# Shaping a nanobody against the ribosomal silencing factor RsfS

The surface covered by this nanobody on RsfS from Saprospirales combined hydrophobic strand residues, a neighbouring helical patch and polar loops. Structures and changes in binding were all predicted by computer, and none was measured.

Target sequence: MFESLSFNETIVESIREIKGKDIVLIDLRELHDRPTEFFIICSGDSHTQIKAIAENIHRRVKEFREELPYAVEGKEQSKWILMDYFSTVVHVFHPESREFYELEELWSDGRVKEYENED

Starting nanobody: QVQLVESGGGLVQAGDSLRLSCAASGRGFLFQGRGWFRQALGKEREFVAVIDWLGTNTYYTDSVKGRFTISRDNAKNTVYLQMNSLKPEDTAVYYCARLKNLPLEGIESPSEYDYWGQGTQVTVSS

Predicted complex (target, then binder):
């Protein structure tokens, strides 16, 4: 399954494997002031799950796309982990932090794709 | 190499304005907070202002609220400190620093910052 996925699809499926929730992709490529080309945003319900989601993204992307992130920030507190893959930046949030920072509202002019949760 | 370079300091009179710039080189400064500290002669380095990488959450020390505005331009990898209504008490070396963590927590402690610029002198005469 992973072998046929695109780079962004590999990330989304990696989040789903750990039951990450409320997965959103924001396509920023048409925005003048974009910090990157894509955001992938998701939530985990605990610090442990947030760490596990980030670790699985790292493992699967390395395994199937042979890519490493430029930087991973926020692992110690695990309220908000940012994984910088250059053209795609992944955000793994605790729900309270996601609500506070409102990234989706800030870039609401991007093209948004929402993924259904898997229980 | 990680580098932060401050500019824009100078000698001005009370009531004047100055704009400080903090230019960063490298991708390691795009997704982290950046703050300003200042150190007057014979005093400890003190927190002035901080902005997160989003540019939406800012905090200021009480003595500068309403007079100073922190902002950032991520396309230029640069953070600004607009200083209006300057007072002699604002005289100090102003330092730019990168916050270690994504959340704006512990922001008044210099130990929460891992990269520092060389500083730029601001002198406000009466």
């Amino acid at each position: 399954m992973f072998e046929s996925l695109s780079f962004n699809e590999t990330i989304v499926e990696s989040i789903r494997e750990i039951k990450g929730k409320d997965i959103v992709l924001i396509d920023l490529r048409e925005l003048h002031d974009r910090p990157t080309e894509f955001f992938i945003i998701c939530s985990g319900d605990s610090h442990t799950q947030i760490k596990a989601i980030a670790e699985n993204i790292h493992r699967r992307v390395k395994e199937f796309r042979e890519e490493l992130p430029y930087a991973v920030e926020g692992k110690e507190q695990s309220k908000w982990i940012l994984m910088d893959y250059f053209s795609t930046v992944v955000h793994v949030f605790h729900p309270e932090s996601r609500e506070f920072y409102e990234l989706e509202e800030l870039w609401s002019d991007g093209r948004v794709k929402e993924y259904e949760n898997e229980d | 190499q990680v580098q932060l370079v401050e500019s824009g300091g100078g000698l001005v009179q009370a009531g004047d304005s100055l704009r400080l710039s903090c230019a960063a080189s490298g991708r390691g400064f795009l997704f982290q907070g950046r703050g300003w500290f200042r150190q007057a002669l014979g005093k400890e380095r003190e927190f002035v202002a901080v902005i997160d990488w989003l540019g939406t959450n800012t905090y200021y020390t009480d003595s500068v609220k309403g007079r100073f505005t922190i902002s950032r331009d991520n396309a230029k990898n640069t953070v600004y400190l607009q200083m209006n209504s300057l007072k002699p008490e604002d005289t100090a070396v102003y330092y730019c620093a990168r916050l270690k963590n994504l959340p704006l927590e512990g922001i008044e402690s210099p130990s929460e910052y891992d990269y520092w610029g060389q500083g730029t002198q601001v002198t406000v005469s009466s």

Both chains were numbered sequentially, without an antibody numbering scheme. The binder's CDR1 lay against target Y70, D84 and F86, its CDR2 reached target L106 and W107, and its CDR3 met target E73 and W80. Each variant was compared with the parent sequence, the best design up to that point.

## 1. N101M and P103K

N101M with P103K gave a far worse predicted binder. Both CDR3 residues had only grazed target Q77, with binder P103 also brushing target Y101. The variant could not be placed reliably on the target, and such light contacts did not explain why.

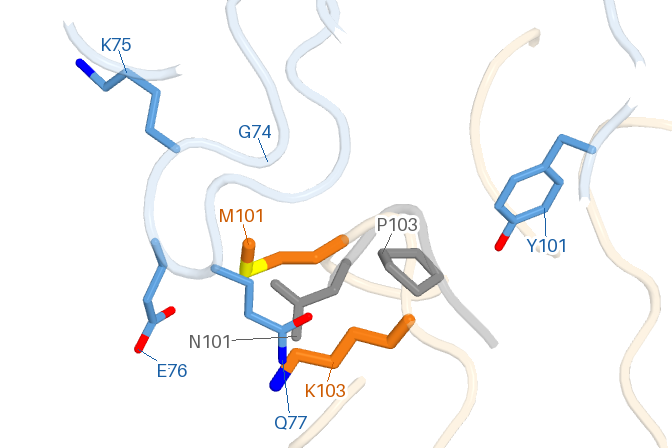
P103K and N101M near target Q77 and Y101, with old side chains in gray, new ones in orange and target residues in blue. Here and below, any dashes link polar atoms that lie close in one sampled model; the discussion ignores those that don't recur across predictions.

## 2. L102H and P103A

L102H with P103A appeared to raise predicted affinity. In CDR3, binder H102 kept the leucine's packing against target E73, W80 and L82, and added hydrogen bonds to E73 and the W80 backbone. Binder A103 made only light contact. Histidine may have suited this partly polar site, although its effect was not isolated. Both substitutions entered the parent sequence.

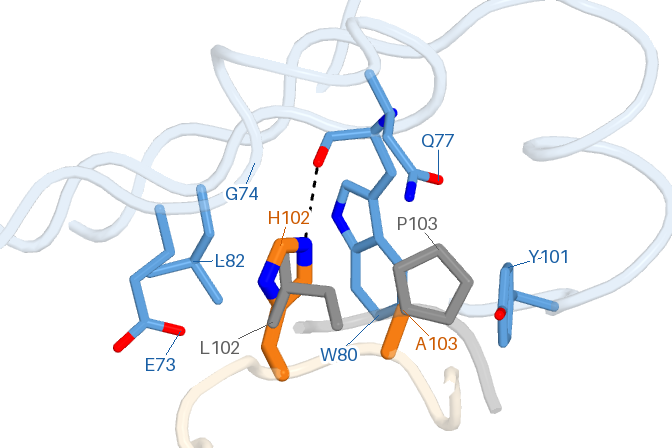
L102H and P103A with target E73, W80, L82 and Y101.

## 3. Q32N and H102R

The Q32N and H102R substitutions seemed to hurt predicted binding severely. Binder Q32, in CDR1, and H102 had both hydrogen-bonded to target E73, and the variant had no dependable pose. The shorter asparagine may have fallen short, or the long arginine may have fitted poorly despite its complementary charge.

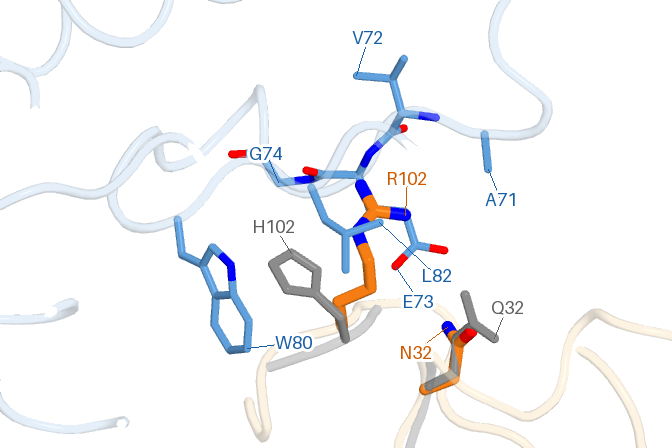
H102R and Q32N, laid onto the parent's pose, near target E73, W80 and L82.

## 4. R27I and N101F

Relative to the parent sequence, R27I with N101F had much lower computed affinity. Binder R27 had packed against target Y70, D84 and F86, forming a salt bridge to D84 and a hydrogen bond to the F86 backbone. Binder N101 had merely brushed the target. No convincing complex emerged, plausibly because isoleucine could supply neither polar bond.

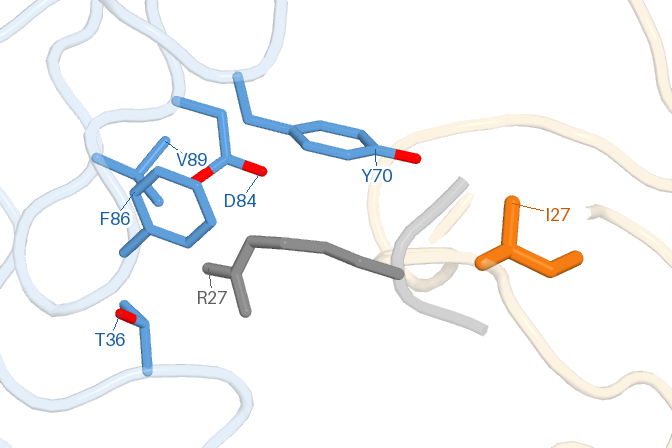
R27I, laid onto the parent's pose, near target Y70, D84 and F86.

## 5. G28T and F31H

G28T with F31H made a far poorer binder in the model. In CDR1, the backbone of binder G28 had hydrogen-bonded to target Y70, while F31 had rested on target P35, L82, D84 and V89. The variant's placement was uncertain. A polar histidine may have suited that mostly hydrophobic patch poorly.

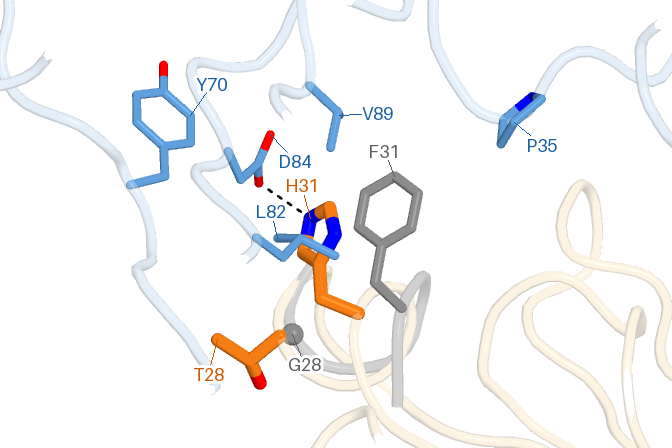
F31H and G28T with target P35, Y70, L82, D84 and V89.

## 6. R27V and E105Q

R27V with E105Q left expected affinity much lower. Valine removed the charge and reach with which binder R27 had engaged target D84, while glutamine neutralised CDR3 residue E105, which had hydrogen-bonded to target Q77. No reliable pose was found, again consistent with a need for the arginine.

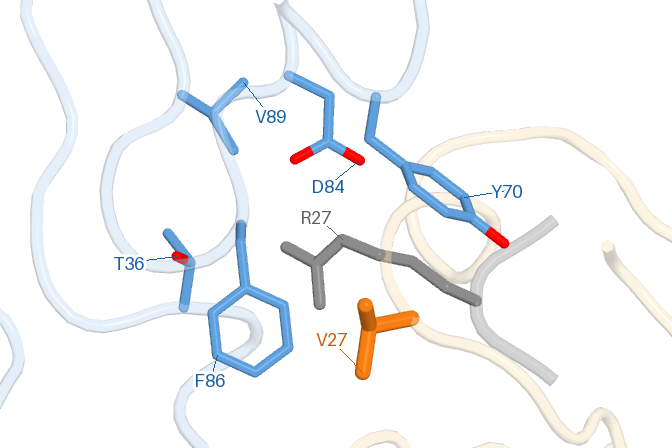
R27V near target Y70, D84 and F86.

## 7. F31H and D52A

The F31H and D52A pair was predicted to hurt greatly. Binder D52, in CDR2, had only skimmed target Y101, whereas F31 had covered the patch around target L82 and V89. This second loss of a clear pose with F31H cast suspicion on the histidine, although D52A could also have contributed.

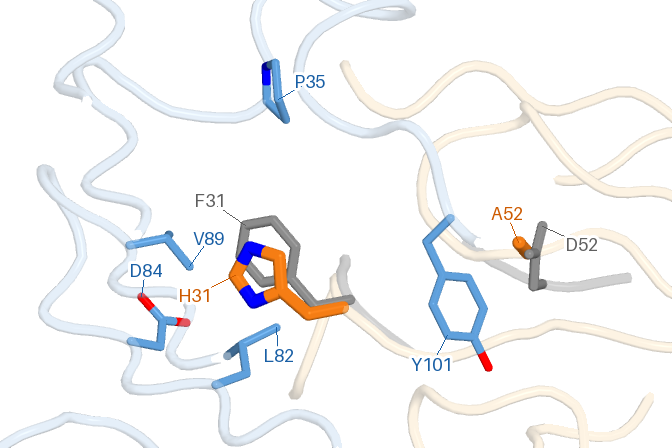
F31H and D52A with target P35, L82, V89 and Y101.

## 8. D52T and L104G

For D52T with L104G, modelled affinity fell far below that of the parent sequence. Binder D52 and CDR3 residue L104 had each touched target Y101 only lightly, yet the variant lacked a trustworthy pose. The contacts offered no explanation, though glycine might have loosened CDR3.

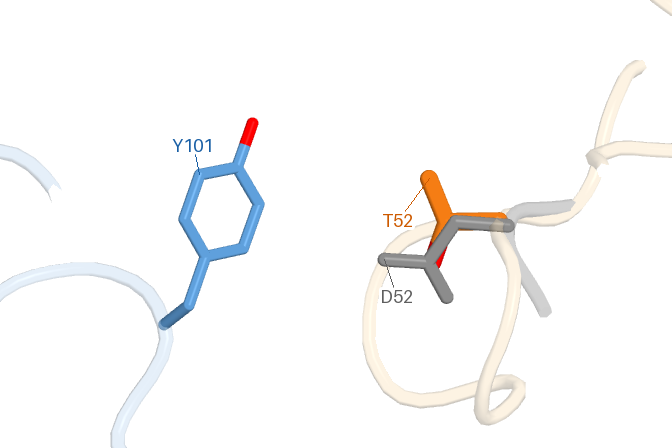
D52T, laid onto the parent's pose, beside target Y101.

## 9. R27N and F31I

R27N with F31I yielded a much worse predicted binder. Asparagine could not reproduce binder R27's salt bridge to target D84, and isoleucine, though hydrophobic, lacked the flat ring that F31 had laid on target L82 and V89. Either loss might have accounted for the unresolved pose.

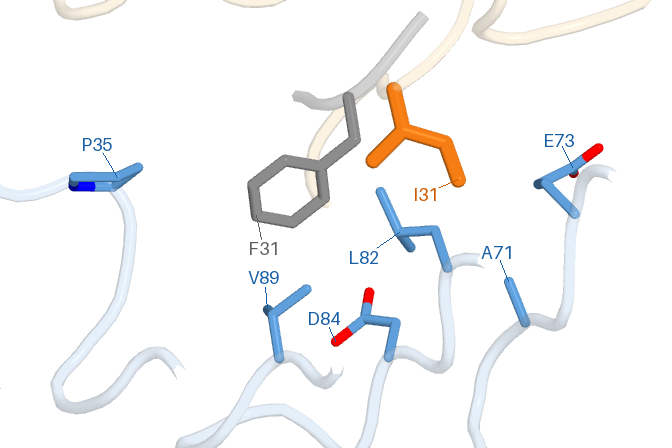
F31I among target P35, L82, D84 and V89.

## 10. D52S and L54I

D52S with L54I appeared to reduce predicted affinity sharply. In CDR2, binder L54 had packed against target Y101, L103 and L106, but I54 met target W80 instead, and S52 made no lasting contact. Binder T56 lost target L106, and hydrogen bonds from binder H102 to target E73 and binder E105 to target Q77 disappeared. This suggested a shift away from the helical patch.

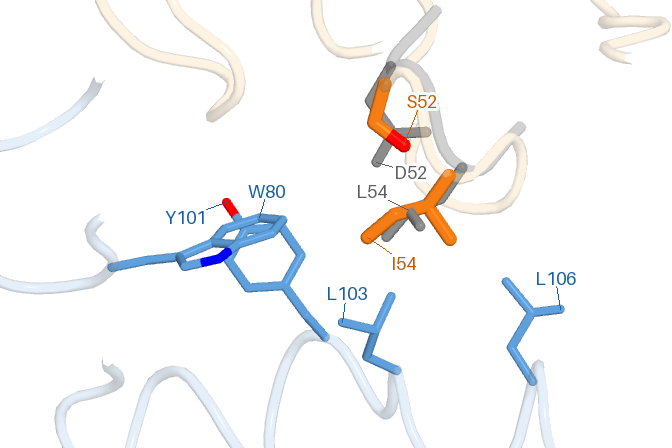
L54I and D52S with target W80, Y101, L103 and L106.

## 11. L54P and H102P

The L54P and H102P substitutions seemed to help predicted binding. Binder P54 retained target L103 and L106, while P102 packed on target E73 and W80 without the histidine's hydrogen bonds. Binder N101 settled against target G74 and Q77, and A103 against target Y101, although a few other contacts lapsed. Proline restricts backbone motion, so stiffer loops may have outweighed the lost bonds. Both substitutions were retained.

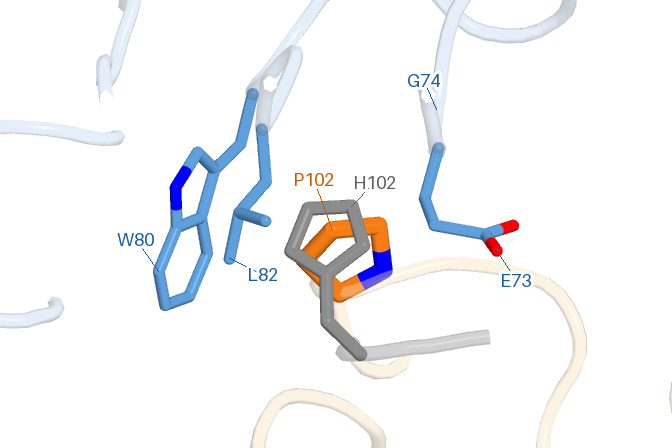
H102P with target E73, G74, W80 and L82.

## 12. G28T and Q32S

With G28T and Q32S, computed affinity exceeded that of the parent sequence. Binder T28 kept the backbone hydrogen bond to target Y70 and added another through its hydroxyl. Binder S32 gave up the glutamine's packing on target E73, which gained a salt bridge from binder R98 in CDR3, perhaps because serine left room. Both substitutions were carried forward. The tolerance of T28 here further implicated F31H in variant 5, although the background differed.

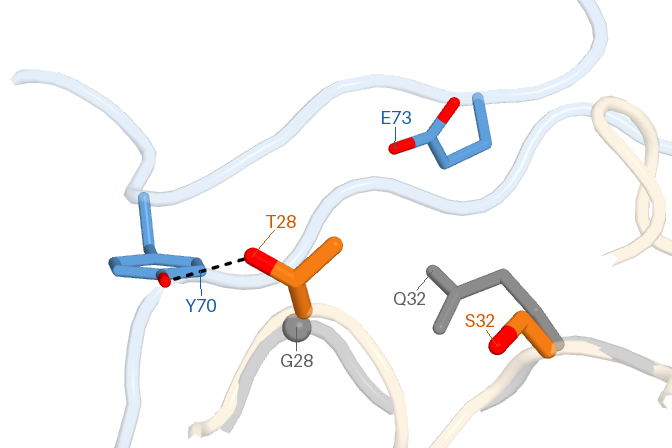
G28T and Q32S with target Y70 and E73.

## 13. D52K and E112D

D52K with E112D produced a far weaker binder in the prediction. Binder K52 still just grazed target Y101, and D112 in CDR3 lost a faint contact with target Q77. Binder W53 exchanged target L82 for H91, while binder N57 and E105 lost packing on target F100 and Q77, respectively. The charge reversal at position 52 may have disturbed CDR2 indirectly.

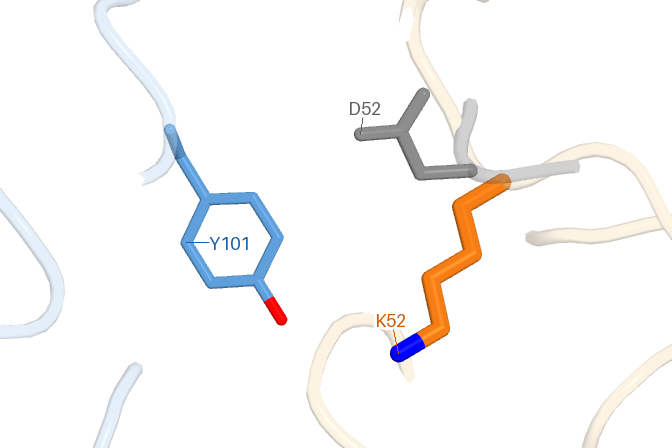
D52K beside target Y101.

## 14. K100Q and P102L

K100Q with P102L left modelled affinity far lower. Binder Q100, like the lysine, scarcely met target E73. Binder L102 added packing on target L82, and P54 gained target L103, but binder N101 lost target G74 and A103 lost target W80 and Y101. Proline may therefore have mattered by positioning its CDR3 neighbours, though the lost lysine charge could also have counted.

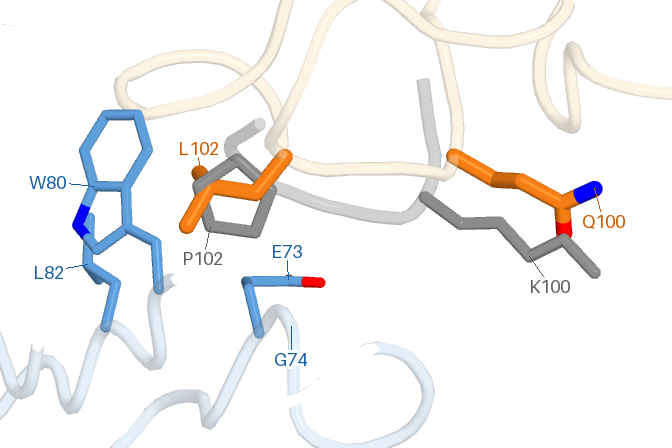
P102L and K100Q with target E73, G74, W80 and L82.

## 15. W53Y and R98Y

The W53Y and R98Y pair was predicted to hurt. Binder W53 had packed against target F39, W80, L82 and W107, whereas the smaller Y53 moved to target L103 and L106 and hydrogen-bonded to W107. Binder Y98 lost the salt bridge to target E73, and T28 lost its backbone bond to target Y70. New packing by binder F29, F31 and D52 apparently did not compensate.

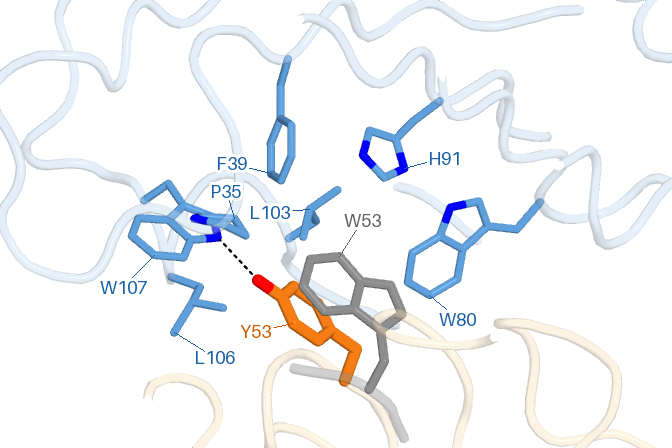
W53Y with target F39, W80, L103, L106 and W107.

## 16. N101M and L104I

Against the parent sequence, N101M with L104I had lower expected affinity. Binder M101 kept target Q77 but lost G74, while I104 preserved the backbone hydrogen bond to target Y101. Binder W53, A103 and E105 lost packing on target W107, W80 and Q77, respectively, suggesting that these side chains subtly altered how the loops sat.

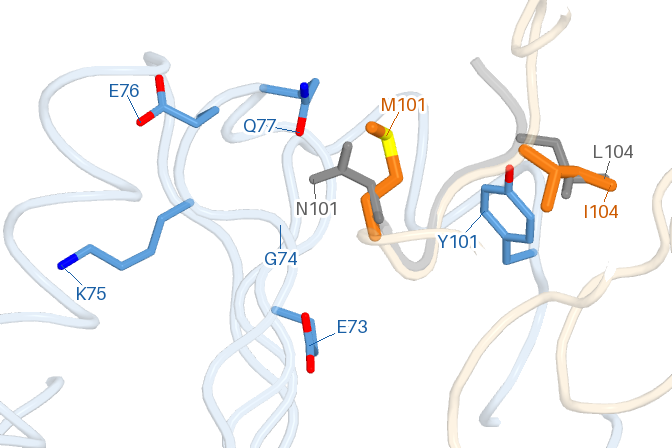
N101M and L104I with target G74, Q77 and Y101.

## What the predictions favored

Variant 12 was the best design, carrying G28T, Q32S, L54P, L102P and P103A. Its interface was modelled with confidence, and it was predicted to bind far better than the starting nanobody.

Final nanobody: QVQLVESGGGLVQAGDSLRLSCAASGRTFLFSGRGWFRQALGKEREFVAVIDWPGTNTYYTDSVKGRFTISRDNAKNTVYLQMNSLKPEDTAVYYCARLKNPALEGIESPSEYDYWGQGTQVTVSS

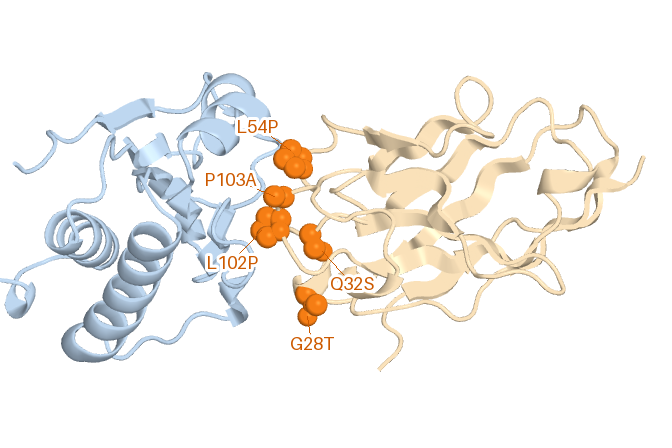
The final complex, with the target pale blue, the binder pale orange and side chains differing from the start as orange spheres.

Because substitutions came in pairs, each positional preference remained an inference. In CDR1, the predictions favored a long cation, R27, for target D84, a small hydroxyl group, T28, for target Y70, and a nonpolar ring, F31, over target L82 and V89. In CDR2, they favored the large aromatic W53 against target W80 and W107, with compact P54 on target L106.

In CDR3, they favored P102 and A103 against target W80, the small polar N101 beside target G74 and Q77, and complementary charges: binder R98 for target E73, accompanied by a short S32 in CDR1, and binder E105 for target K79.

The predictions argued against replacing binder R27 or F31, enlarging N101, or treating light contact as freedom to substitute: every variant that altered binder D52 fared far worse, although that residue had scarcely touched the target.